# Minibinder interface with a Eubacterium Immunity MXAN-0049 domain protein

The target is an Immunity MXAN-0049 protein domain-containing protein from Eubacterium.

Target sequence: MLANAYSCKNPLLLKIDAYKNGFNDRSIYENVDLNCSCINAELNCKGNDVTIEDYISSNIGIPVVTEKAKEVIEKLSIGSTVFIPVNVTDFPDLSAKLYAMHIRNHVDDSAIDLSISKCAWETIAVYGFHEEQIKGNDMFRLKKDYYGIFVSQNFVQAVRKNKLTGMVFGVVRTSK

Starting binder: SPDYYILGAFEALDVAKDVIKDLMVDRGGMTKEEVIEYSKSKIGEYFDEFKKHPDDSRNPYLASLARVYAAVIVILNE

All structures and binding outcomes described here are computed, not measured.

## Binder helices and the start of the strand

Leu65Phe, in helix 3, performs about as well in silico as the starting binder, which remains the template for further mutations. Leu65 only grazes target Leu2 and the phenylalanine finds no lasting contact, so the larger side chain appears to add nothing.

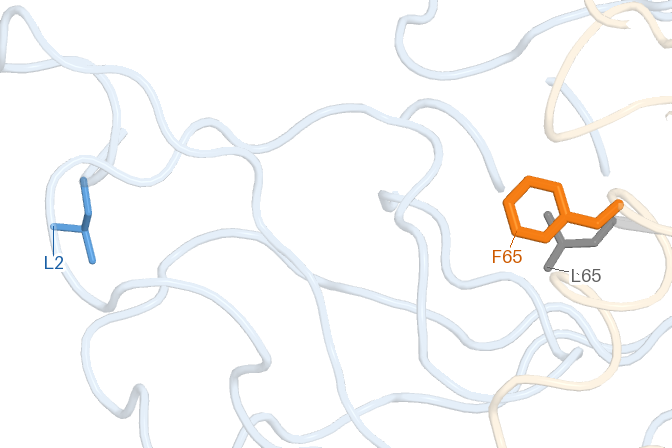
Leu65Phe near target Leu2, with the old side chain gray, the new one orange and target residues blue. Only one of the repeated predictions is pictured each time, with dashes for its possible hydrogen bonds; the text goes by what most predictions agree on, which may be fewer bonds.

Val19Asp, in helix 1, underperforms the template. Val19 has no persistent target contact, and the mutant cannot be placed reliably. Swapping a hydrophobic side chain for a charged one may disturb the binder's own fold.

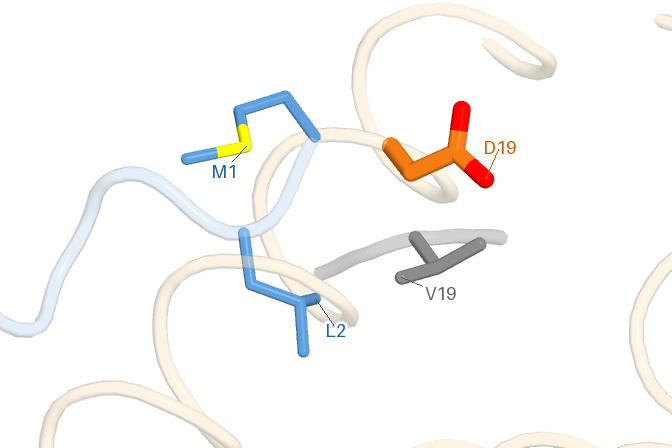
Val19Asp overlaid on the template's pose, near target Met1 and Leu2.

Combining Tyr4Ser in the strand with Ala71Leu in helix 3 underperforms by a wide margin. Tyr4 hydrogen-bonds to the backbone of target Ile134 and Asn137 and nestles against Phe140, Val151 and Val172, whereas Ala71 just brushes target Ala125. Losing the ring is a plausible cause, but the mutant's pose is uncertain and neither mutation is tested alone.

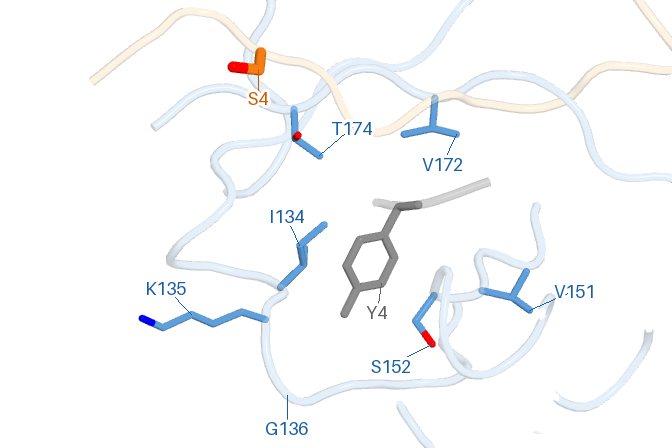
Tyr4Ser overlaid on the template's pose, near target Ile134, Val151 and Val172.

Arg67Leu, in helix 3, also greatly underperforms. Arg67 lies against target Tyr127, and the leucine design has no dependable pose. This site may suit a long side chain with a polar tip.

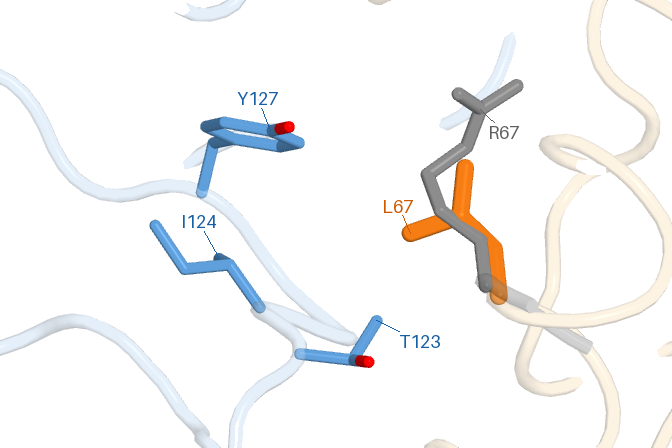
Arg67Leu with target Thr123, Ile124 and Tyr127.

The strand mutation Tyr4His underperforms in silico. Its placement is uncertain, but the smaller, more polar ring probably cannot reproduce both tyrosine's packing and its hydrogen bonds to the target backbone.

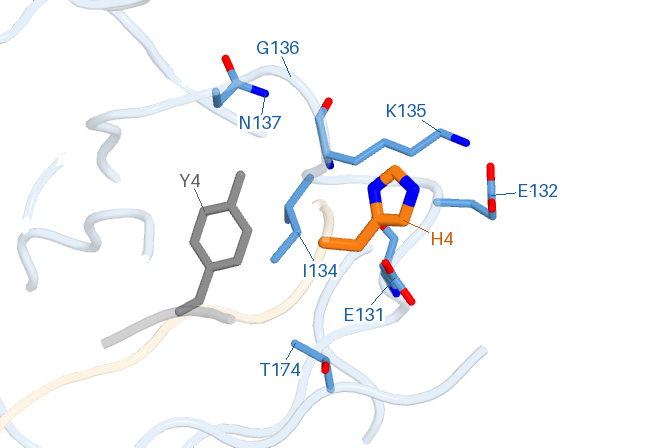
Tyr4His overlaid on the template's pose, near target Ile134 and Asn137.

## The strand and its adjoining loop

Ala9Lys, in the loop after the strand, greatly outperforms the template and is carried forward. Alanine hardly reaches target Ser57 and Val168. Lysine forms a salt bridge with target Glu53, hydrogen-bonds to the backbone of Tyr55 and Gly166, and rests against Tyr55. Its length apparently delivers a positive charge to a cluster of oxygen atoms.

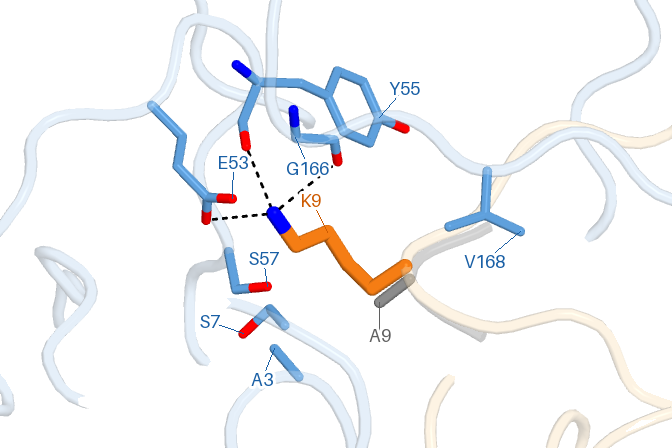
Ala9Lys with target Glu53, Tyr55 and Gly166.

Next along the loop, Phe10Ile heavily underperforms the new template. Phenylalanine contacts target Leu2, while isoleucine loses that contact and only skims target Val168. The branched side chain seems a poor substitute for the ring's reach.

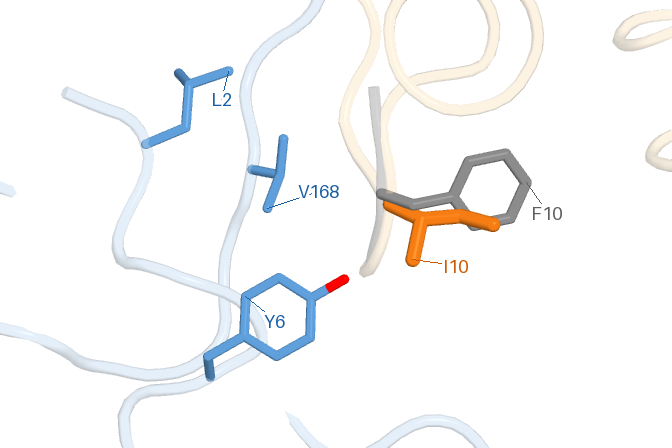
Phe10Ile with target Leu2, Tyr6 and Val168.

A design with Tyr4Leu and Glu11Tyr underperforms by a large margin. Leu4 keeps much of the strand's hydrophobic packing but cannot make tyrosine's hydrogen bonds to target Ile134 and Asn137. In the loop, Tyr11 retains glutamate's contact with target Gly170 but not Val168. Either mutation could be responsible.

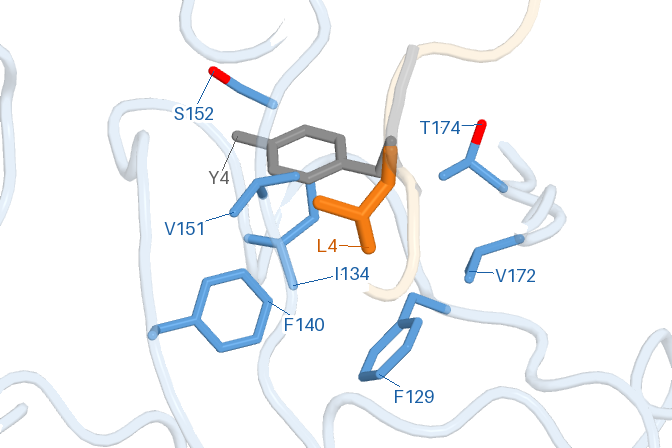
Tyr4Leu with target Phe129, Ile134, Phe140 and Val172.

Lys9Gln strongly underperforms in silico. Glutamine settles against target Ser57, without lysine's salt bridge or its bonds to the target backbone, suggesting that polarity alone is insufficient here.

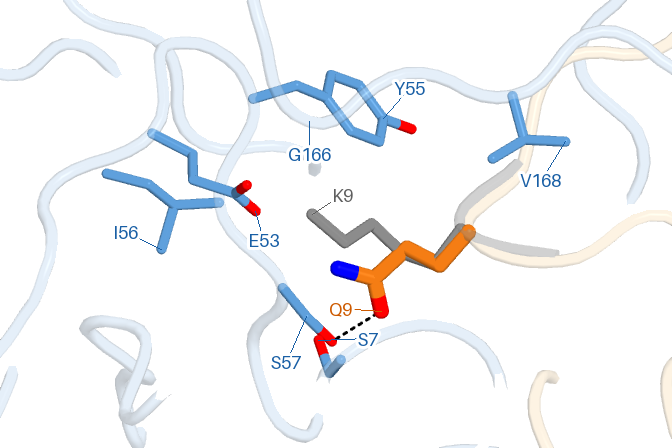
Lys9Gln with target Glu53, Tyr55 and Ser57.

Together, Tyr5Val and Lys9Ile greatly underperform. Val5 preserves the strand's backbone pairing with target Val151 but gives up tyrosine's contacts with Gln153 and Val156. Ile9 loses all of lysine's polar interactions and scarcely meets target Val168. The two effects cannot be separated.

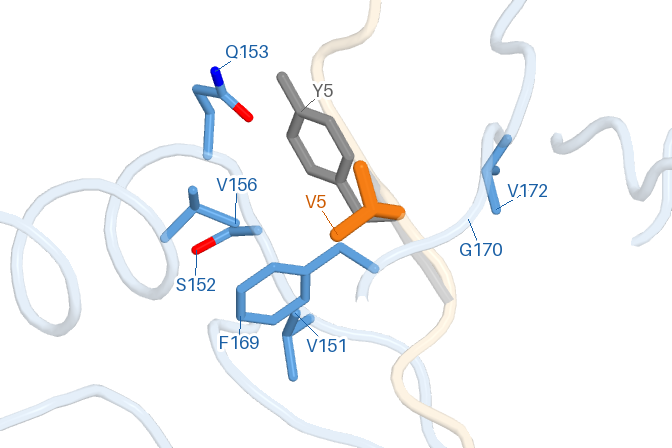
Tyr5Val with target Val151, Gln153, Val156 and Phe169.

## Helix, strand and loop contacts

Ala66His, in helix 3, sharply underperforms the template. Histidine presses against target Thr123, which alanine only grazes, and binder Val74 gains a contact with target Ala125. These added contacts do not explain the result.

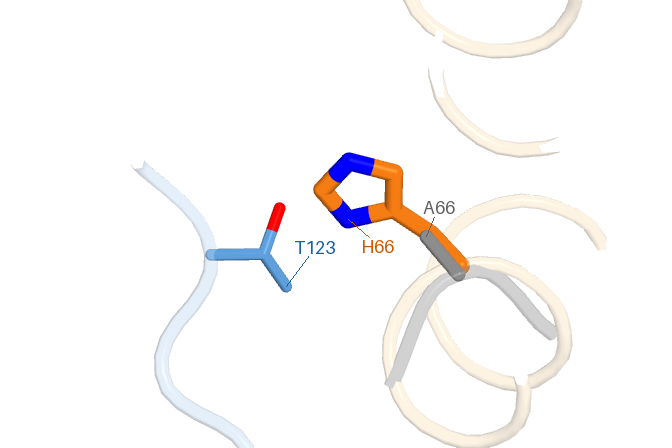
Ala66His beside target Thr123.

In the middle of the strand, Ile6Asn underperforms. Isoleucine packs against target Tyr127, Phe150, Gly170 and Val172. Asparagine keeps the backbone pairing with Gly170 and adds a hydrogen bond to the backbone of target Ile149, but packs only against Phe150. The new bond probably fails to repay the lost hydrophobic contact.

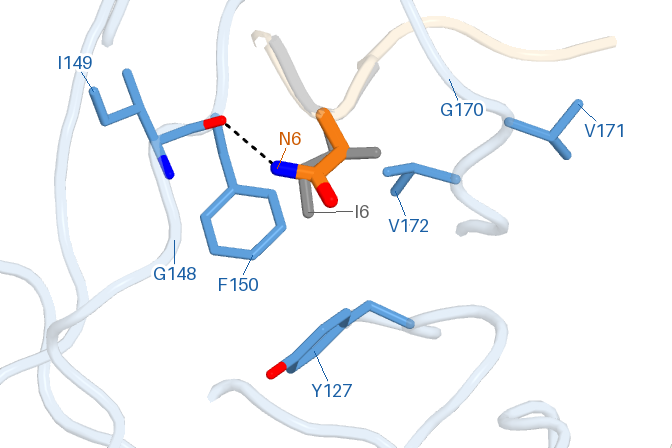
Ile6Asn with target Tyr127, Ile149, Phe150 and Val172.

The loop mutation Glu11Asp outperforms in silico and joins Lys9 in the template. The shorter acid sits more lightly on target Val168 and Gly170, while binder Tyr4 gains a backbone hydrogen bond with target Val172, so the strand may seat better. A hydrogen bond from binder Arg67 to target Ala125 disappears, as it does in several underperforming designs, making that bond a poor guide to outcome.

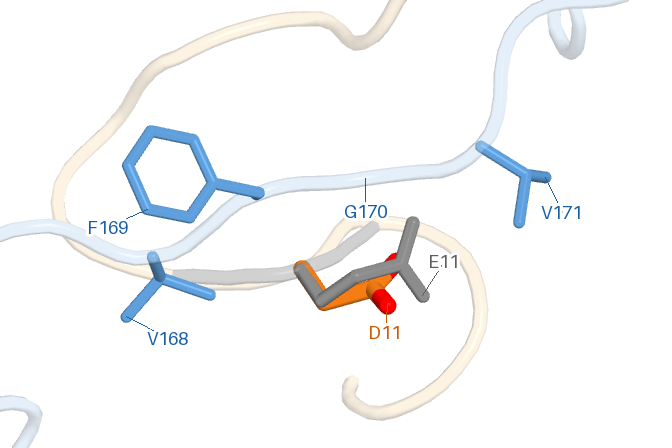
Glu11Asp with target Val168, Phe169 and Gly170.

Lys40Phe in helix 2, paired with Tyr61Ile in helix 3, roughly matches the template and is not kept. Phe40 adds target Ala120 to the existing Trp121 contact, while Ile61 loses tyrosine's contact with target Leu2. The effects may cancel, or both may be small.

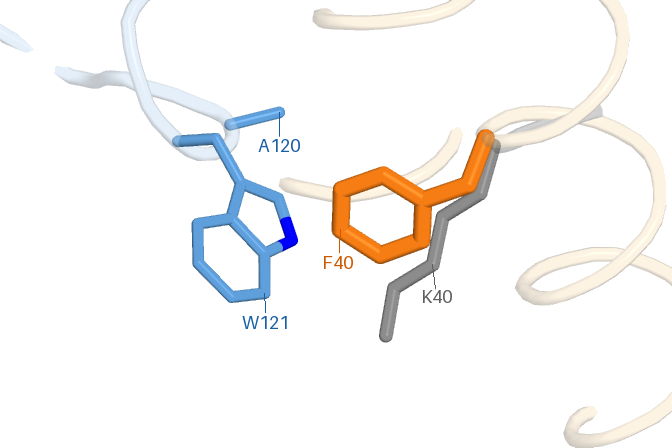
Lys40Phe with target Ala120 and Trp121.

With Lys9Thr in the loop and Leu13Glu in helix 1, the design severely underperforms. Thr9 keeps a contact with target Tyr6 but loses the Glu53 salt bridge and lysine's hydrogen bonds. Glu13 still meets target Val126, now setting a charge against a hydrophobic side chain.

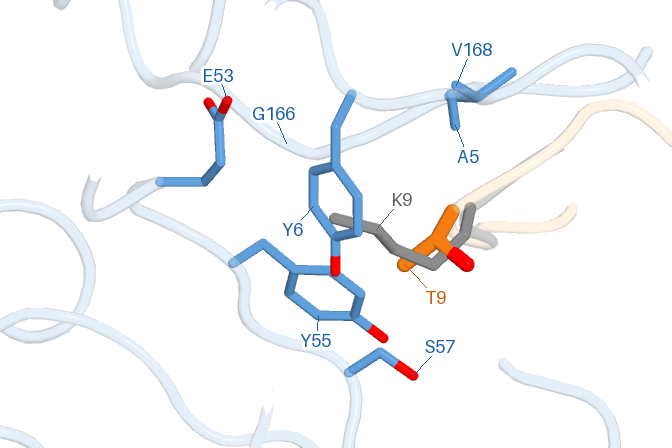
Lys9Thr in the double mutant, with target Tyr6, Glu53 and Tyr55.

Lys9Thr alone underperforms too, though less severely. Threonine touches target Tyr55 and makes a backbone hydrogen bond with target Ala5, but cannot supply the salt bridge. The comparison suggests that Leu13Glu carries its own cost in the paired design.

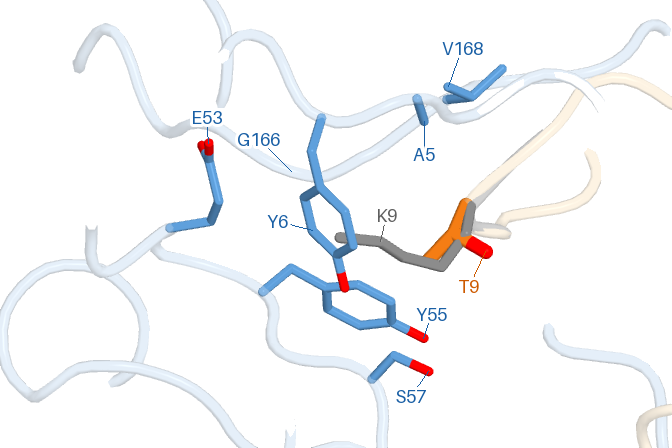
Lys9Thr alone, with target Ala5, Glu53 and Tyr55.

## Around target Trp121 and Tyr147

Gly44Asp in helix 2 with Pro60Ala in helix 3 outperforms the template, and both mutations are carried forward. Gly44 hardly reaches target Trp121, whereas aspartate packs against it and forms a hydrogen bond. The backbone of binder Lys40 also gains a bond to that tryptophan. Ala60 keeps proline's contact with target Tyr147 but not Gly61. Replacing glycine and proline might also steady the helices, though neither mutation can be credited individually.

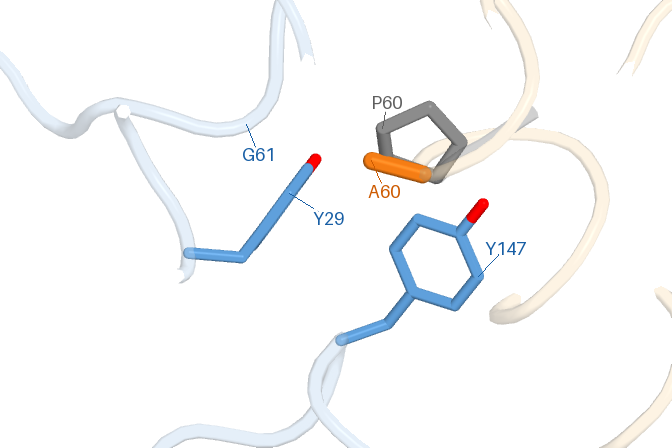
Pro60Ala with target Tyr29, Gly61 and Tyr147.

Phe47Lys in helix 2 and Asp56Ser in the following loop leave performance in silico about level, so the template stands. Lys47 hydrogen-bonds to target Thr123 and the Glu122 backbone, residues that phenylalanine only brushes. Position 56 remains in marginal contact with target Asp25. The new bonds may merely replace bonds to water.

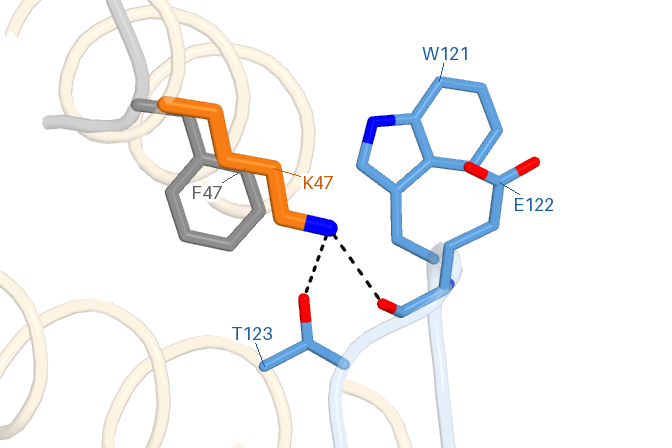
Phe47Lys with target Trp121, Glu122 and Thr123.

## The whole interface

The best design carries Ala9Lys, Glu11Asp, Gly44Asp and Pro60Ala. It greatly outperforms the starting binder in silico, with a confidently predicted interface.

Final binder: SPDYYILGKFDALDVAKDVIKDLMVDRGGMTKEEVIEYSKSKIDEYFDEFKKHPDDSRNAYLASLARVYAAVIVILNE

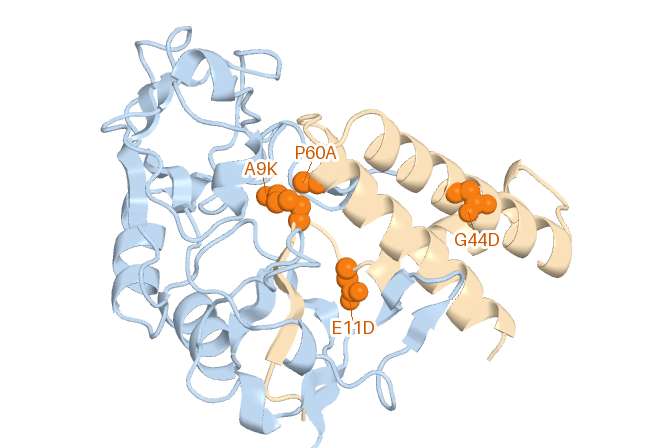
The final complex, with the target pale blue, the binder pale orange and side chains that differ from the start as orange spheres.

The predictions favor a binder whose residues 3 to 8 pair with the target backbone along Ile149 to Gln153 and Val168 to Gly170. On this strand, they favor tyrosine at position 4 for both packing and hydrogen bonding, and a hydrophobic residue at 6, with Tyr5 and Leu7 providing further modelled packing. In the loop, the clearest preference is lysine at 9, reaching target Glu53, alongside phenylalanine at 10 and the short acid aspartate at 11.

On the binder's helices, the predictions favor Arg67, probably a hydrophobic residue at 13, and the combination of Asp44 against target Trp121 with Ala60 against target Tyr147. Binder position 65 and the pairs 40/61 and 47/56 tolerate the mutations tried. Predicted binding argues against replacing Tyr4 or Lys9, or introducing asparagine at 6, isoleucine at 10, aspartate at 19, histidine at 66 or leucine at 67.